# Side-chain edits in a minibinder against a DUF177 protein

The surface covered by this 79-residue minibinder, on a DUF177 domain-containing protein from Eubacteriales, combines a helix bearing both hydrophobic and polar side chains with an acidic loop that also presents a leucine and a tyrosine.

Target sequence: MIIDLHELLQEDNGNRSYHLQLEADVFETSTASYKIKDYDLQLSFHNEGKKHISSRCEGFVVLEIPCDRCLEPVDYKIDIDYFKDLDMNKTAEEKIAELDEDYYLEGTSFDTEVLIHNEVLVNLPMKVLCRENCKGICNRCGANLNLGSCKCDDAELDPRMSKILDIFNQFKEV

Starting binder: GPYTEEEIKHMKRLLIFLAYNPSKKMAERFADIFGVPPDLREEMDRLMDEILEKEDELTPLQKRDLLLEMLNKIIAAAQ

Folding the sequences together gives this model.
Amino acid sequence: MIIDLHELLQEDNGNRSYHLQLEADVFETSTASYKIKDYDLQLSFHNEGKKHISSRCEGFVVLEIPCDRCLEPVDYKIDIDYFKDLDMNKTAEEKIAELDEDYYLEGTSFDTEVLIHNEVLVNLPMKVLCRENCKGICNRCGANLNLGSCKCDDAELDPRMSKILDIFNQFKEV
Amino acid sequence: GPYTEEEIKHMKRLLIFLAYNPSKKMAERFADIFGVPPDLREEMDRLMDEILEKEDELTPLQKRDLLLEMLNKIIAAAQ
């Protein structure tokens, strides 16, 4: 959705508020595609005067993301709390020189899809786990070790059950 | 040392801006601000050369993904 801020700029102390609707049901990058399970996003603007507009995006997006260790799907909630003062007086050269982060803005046209897509990406953690102490998958058969032991020999199953056996074997003589 | 979660978010936003407005000067400033090691600065400089050379071939999303992949290397090096 493109929002044109031109009329708001003409309204001293004007306000706009939008309850955003995402048109896609997936969040895509060049390397991943995550189902959007739920969201609630509010975008608001306030005319501060002197061609300054305060912009704020608040809410959340829930993505279905495979656990980085066991690959089970996780519904991961991404909280969004974004604020930017938009200075409409700046030239393109001034924005680059000042490292302005308003990549979603062309003139007075505000691209909500560009903003939301990148804010989701910004707030996405580097790793997503189904649980803090995820045991992952067996590297021999691919079994999810959080659901129990796998049948690939007893190598991982019980080092402590051999404790009694180890003590007993120490006292064995041939 | 390791970057805080808020530093990583800030780094992501600057690299997203860089994807939409490619600039070697901004990339150098980014590396200075966040203390990027010399070998990764050289890699980032070569990436910026590629992005600028392929301006008509790469979309902003493709440029962004390349820069965020570079960020993963920078974060890993700080661990």

At the start, binder helix 1 lay against the target's helix around Val122 and its loop around Glu101. Helix 2 reached target Leu99, and helix 4 ran past target Leu121 and Met126. All structures were predicted, and each effect came from comparing computed interfaces, not from measurement. Each step made one edit to the best binder so far, called the reference.

## Step 1: Lys9 to Leu

With Lys9 to Leu, predicted binding suffered badly. The lysine had rested on target Val122 and hydrogen-bonded to target Asn123. Leucine's side chain cannot make that bond, which may explain the loss, but the variant could not be placed reliably enough to read its contacts.

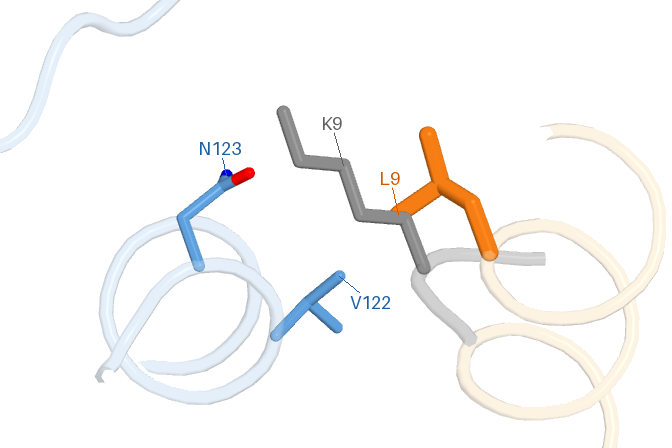
Lys9 to Leu beside target Val122 and Asn123, with the old side chain gray, the new one orange and target residues blue. Throughout, dashed lines are the polar contacts of just the one model drawn; the discussion ignores those that don't recur across predictions.

## Step 2: Arg13 to Leu

Arg13 to Leu was predicted to disfavor complex formation. Leucine kept the contact with target Val122 but gave up both the packing against target Glu101 and the salt bridge to target Glu119. This acidic neighborhood probably suits a long, positive side chain better than a purely hydrophobic one.

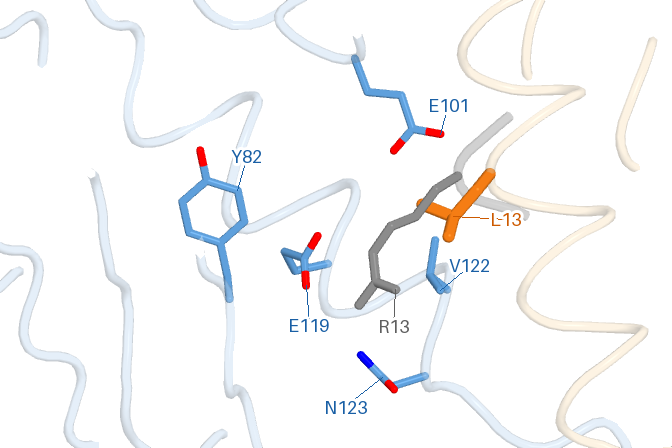
Arg13 to Leu among target Tyr82, Glu101, Glu119, Val122 and Asn123.

## Step 3: Asn72 to His

For Asn72 to His, the computed call was no real difference. Both side chains leaned on target Met126, suggesting that either polar group could supply this contact. The starting design remained the reference.

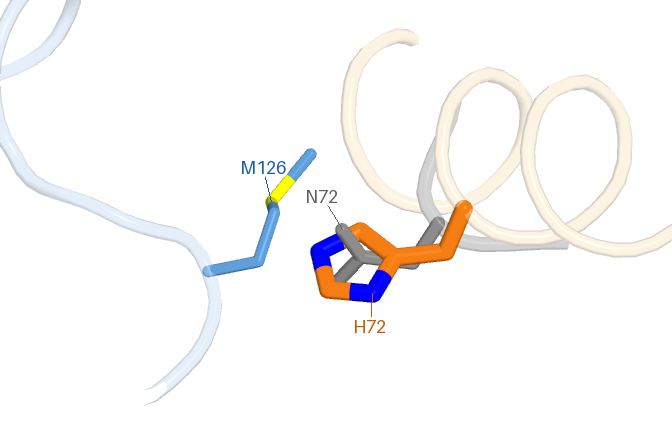
Asn72 to His next to target Met126.

## Step 4: Tyr20 to Ile

In the case of Tyr20 to Ile, modelled binding weakened. Isoleucine still touched target Tyr103, though a short, branched side chain may be a poor substitute for a broad ring. Elsewhere, the binder gained a hydrogen bond to the target backbone but lost another, along with Phe17's contact with target Asp100.

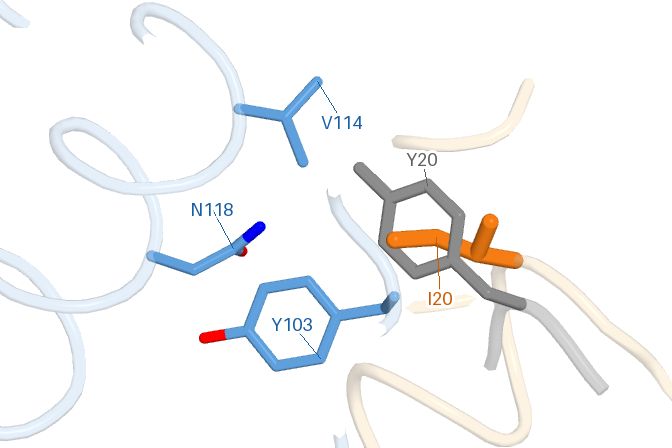
Tyr20 to Ile with target Tyr103, Val114 and Asn118.

## Step 5: Ile33 to Arg

Ile33 to Arg was predicted to favor complex formation strongly. Isoleucine, on helix 2, had made no consistent contact with the target, whereas arginine reached target Leu99. Binder Arg13, Leu14 and Phe17 also gained contacts with target Tyr103, Glu101 and Asp102, respectively, although Phe17 left target Asp100 and binder Lys12 lost two hydrogen bonds to the target backbone.

Arginine's length probably helped seat the loop, and its charge may have complemented the acidic residues there, though no salt bridge appeared. This variant became the reference.

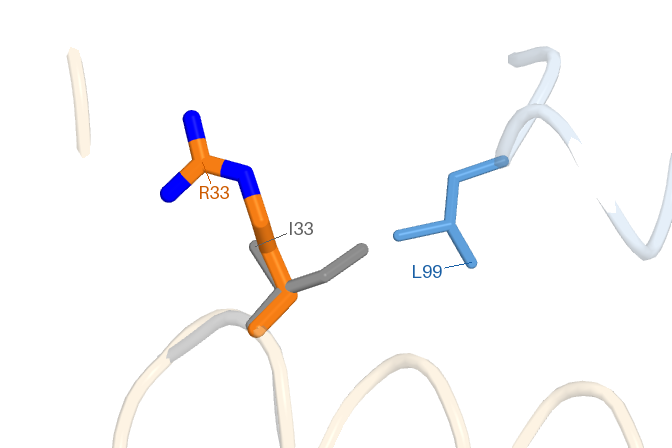
Ile33 to Arg near target Leu99, with the old binder laid onto the new pose.

## Step 6: Leu14 to Phe

For Leu14 to Phe, the prediction was far worse. Leucine had touched target Leu99 and Glu101, and the ring kept only Leu99. Binder Arg13 lost target Tyr82 and Tyr103, and binder Phe17 lost target Asp102, while Lys12 recovered its two backbone bonds. The extra bulk may have shifted helix 1 away from the loop.

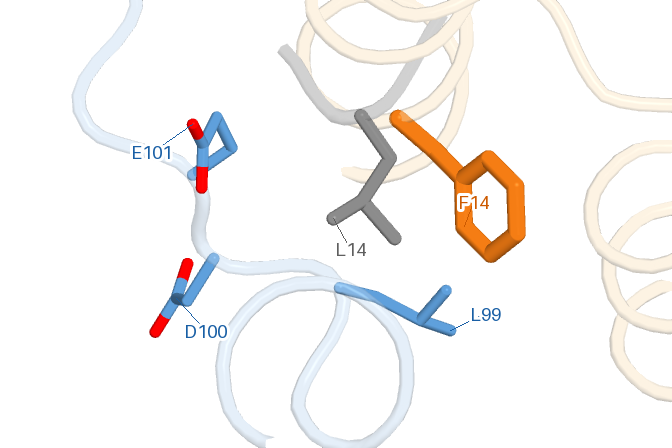
Leu14 to Phe beside target Leu99, Asp100 and Glu101.

## Step 7: Arg33 to Tyr

On changing Arg33 to Tyr, expected binding fell sharply. Tyrosine found no lasting partner in place of target Leu99, and binder Phe17 lost its contact with target Glu101. Size alone thus seemed insufficient here, pointing to arginine's flexible reach or its charge.

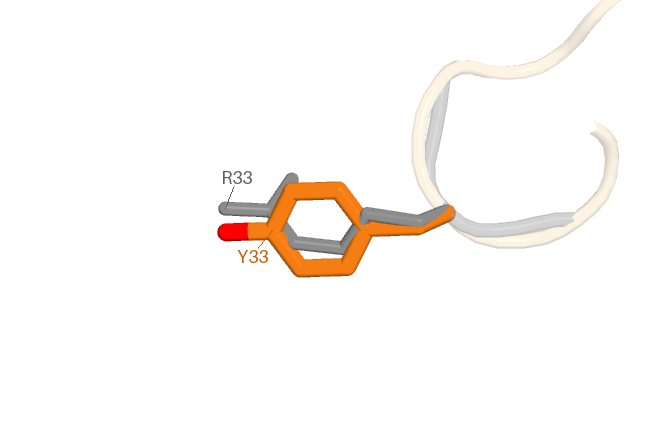
Arg33 to Tyr, with the old binder laid onto the new pose and no target residue close enough to draw.

## Step 8: Tyr20 to Glu

Tyr20 to Glu was computed to disfavor the complex heavily. In the reference, the ring lay against target Val114, whereas glutamate only grazed target Tyr103 and Asn118. Binder Leu14 and Phe17 also lost contacts with the acidic loop. Together with the isoleucine result, this suggested a need for a large aromatic surface at position 20.

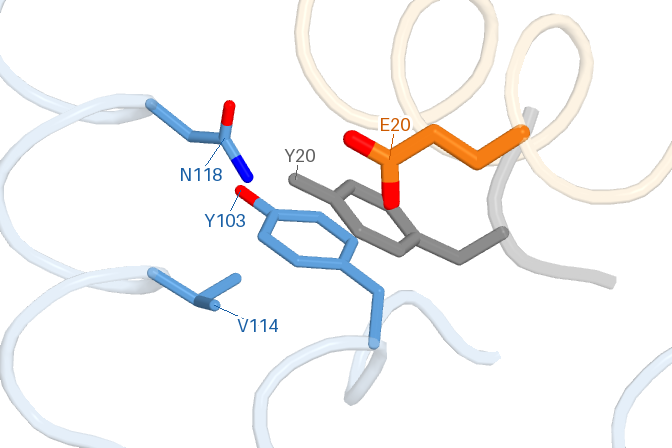
Tyr20 to Glu with target Tyr103, Val114 and Asn118.

## Step 9: Ile16 to Trp

Ile16 to Trp came out far worse in the prediction. Tryptophan kept isoleucine's contacts with target Tyr103 and Asn118, added target His117 and Leu121, and hydrogen-bonded to Asn118. However, binder Arg13, Leu14 and Phe17 each lost a loop contact. The large ring may have made its local gains at the expense of its neighbors' fit.

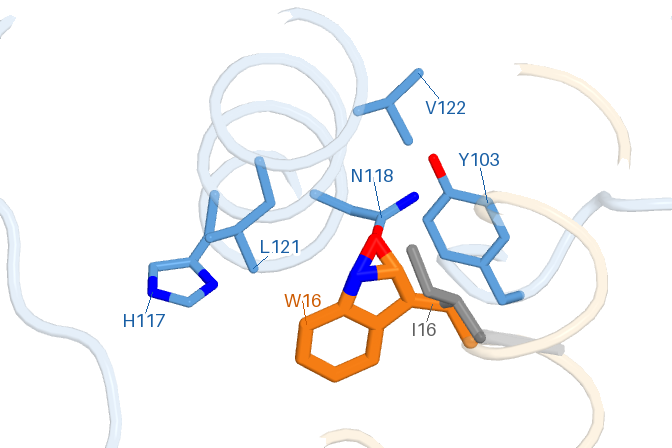
Ile16 to Trp among target Tyr103, His117, Asn118, Leu121 and Val122.

## Step 10: Phe17 to Val

With Phe17 to Val, predicted binding declined. Phenylalanine had spanned target Lys95, Glu101, Asp102 and Tyr103, while valine met target Leu99, Asp100 and Glu101. Binder Arg13 also parted from target Tyr82 and Tyr103. Valine was probably too short to reach across the loop in the same way.

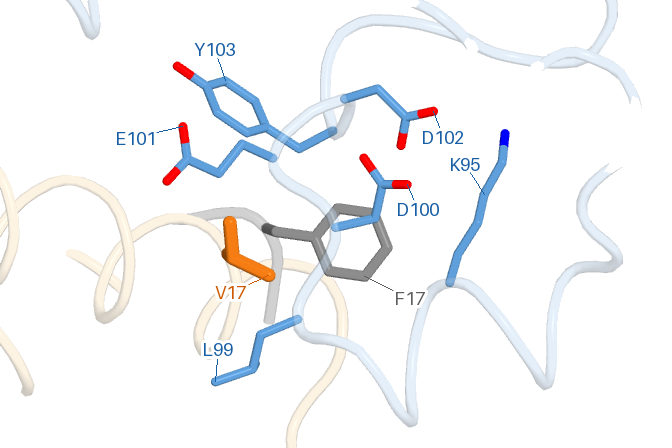
Phe17 to Val beside target Lys95 and the stretch from Leu99 to Tyr103.

## Step 11: Lys12 to Trp

Lys12 to Trp was expected to hinder complex formation severely. Tryptophan retained lysine's contact with target Val122 and added target Leu121, but binder Arg13 lost target Tyr103 and binder Leu14 lost target Glu101. As at position 16, added bulk against the target helix seemed to compromise the fit along the loop.

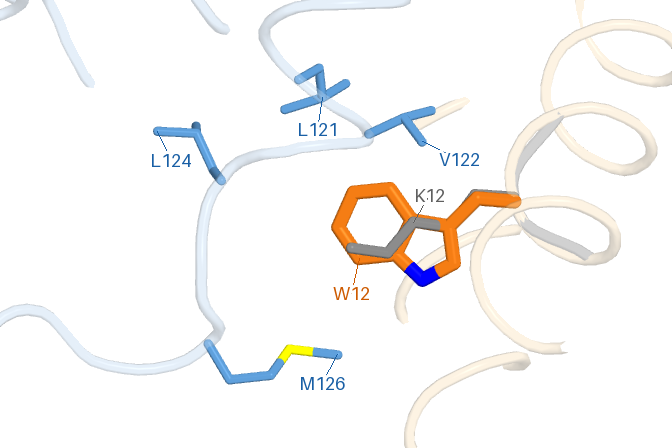
Lys12 to Trp near target Leu121, Val122, Leu124 and Met126.

## Step 12: Ile16 to Leu

For Ile16 to Leu, the computed verdict was far worse. Leucine stayed against target Asn118 but lost target Tyr103, and binder Arg64 no longer hydrogen-bonded to Asn118. Since the two side chains are isomers, shape was the likely cause: isoleucine branches closer to the backbone and may fill this space more snugly.

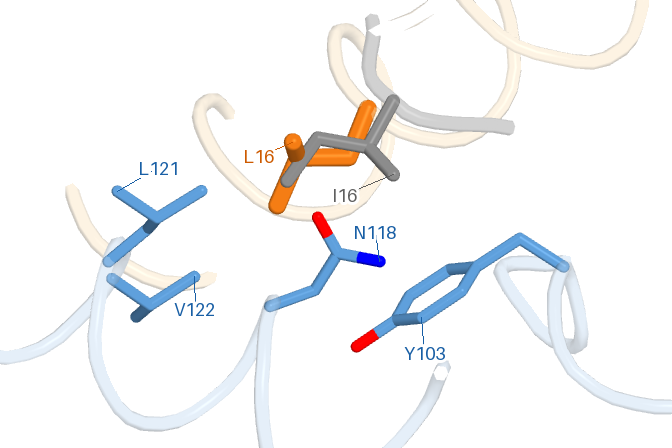
Ile16 to Leu with target Tyr103, Asn118, Leu121 and Val122.

## Step 13: Leu14 to Ile

In the case of Leu14 to Ile, predicted binding improved. Isoleucine kept target Leu99 and let go of target Glu101, which formed a salt bridge with binder Arg13. Binder Phe17 gained target Asp100, and binder Lys25 reached target Ile96.

Phenylalanine at position 14 had also lost Glu101, so the benefit probably lay in how the more compact isoleucine let its neighbors settle. The edit joined Arg33 in the reference.

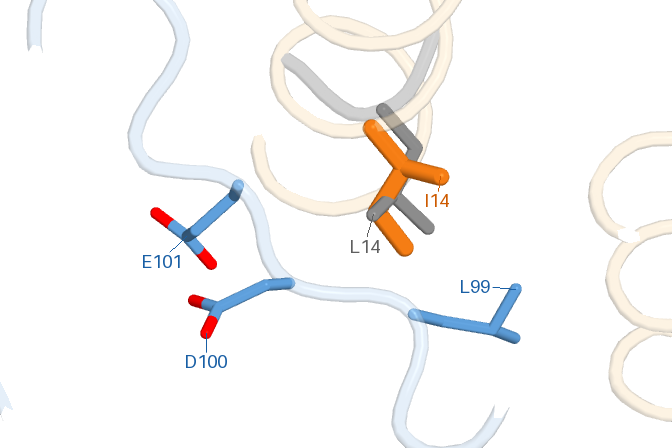
Leu14 to Ile beside target Leu99, Asp100 and Glu101.

## Step 14: Phe17 to Glu

Phe17 to Glu was predicted to favor complex formation. Glutamate preserved the packing against target Lys95, Glu101 and Tyr103, formed a salt bridge with Lys95, and hydrogen-bonded to the backbone of target Asp102 and Tyr103. Binder Tyr20 gained a hydrogen bond to target Asn118, and binder Met26 traded target Leu99 for Lys95.

A carboxylate can accept bonds from backbone amides, as a phenyl ring cannot readily do. These gains apparently outweighed the nearby negative charge of Asp102 and the loss of Arg13's salt bridge to Glu101. The edit was carried into the reference.

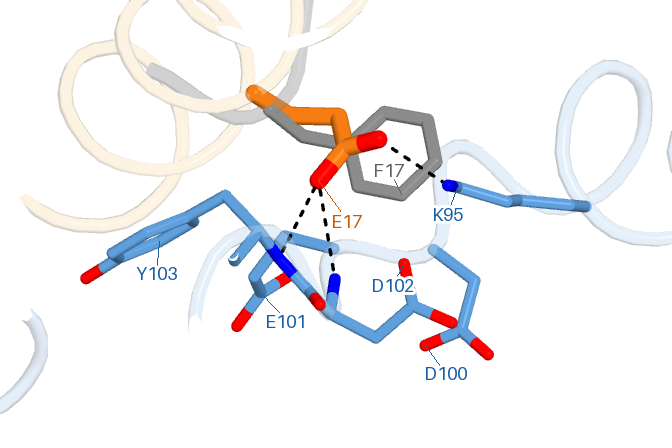
Phe17 to Glu among target Lys95, Asp100, Glu101, Asp102 and Tyr103.

## Step 15: Lys25 to Gln

For Lys25 to Gln, the modelled result was essentially no change. Both side chains rested on target Ile96, so the contact probably depended on their carbon stems more than on charge. The reference kept its lysine.

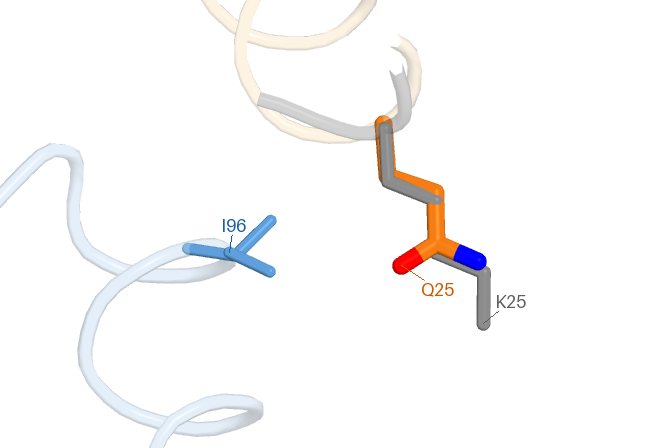
Lys25 to Gln next to target Ile96.

## The best design and what the target wants

The best design was the variant from step 14, combining Ile33 to Arg, Leu14 to Ile and Phe17 to Glu. Its interface was predicted with confidence and ranked far above that of the start.

Final binder: GPYTEEEIKHMKRILIELAYNPSKKMAERFADRFGVPPDLREEMDRLMDEILEKEDELTPLQKRDLLLEMLNKIIAAAQ

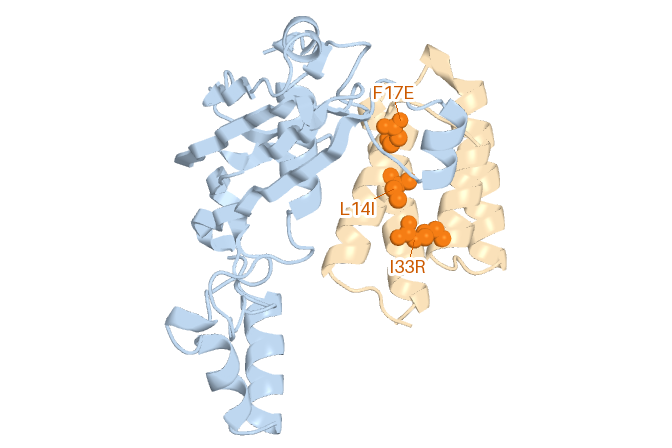
The whole final complex, with the target pale blue, the binder pale orange and side chains that differ from the start shown as orange spheres.

The predictions favored a binder whose helix 1 engaged the target's helix and acidic loop together. Toward the target helix, they preferred Lys9 and Lys12, both beside target Val122, and Arg13, paired with target Glu119. They also preferred the branched shape of Ile16 and the aromatic ring of Tyr20, both against target Tyr103 and Asn118.

Toward the loop, they favored a compact Ile14 and a long, positive Arg33 against target Leu99, with Glu17 engaging target Lys95 and the loop backbone. On helix 4, Arg64 and Leu68 covered target Leu121 and Asp65 bonded to target Ser30, but these were never varied. Binder positions 25 and 72 each tolerated the one polar replacement tried.

The predictions argued against leucine at binder positions 9, 13 and 16, bulky rings at 12, 14 and 16, valine at 17, isoleucine or glutamate at 20, and isoleucine or tyrosine at 33. Extra contacts at one position were no guarantee of a better design, and glutamate was favored only where it found specific partners for its carboxylate.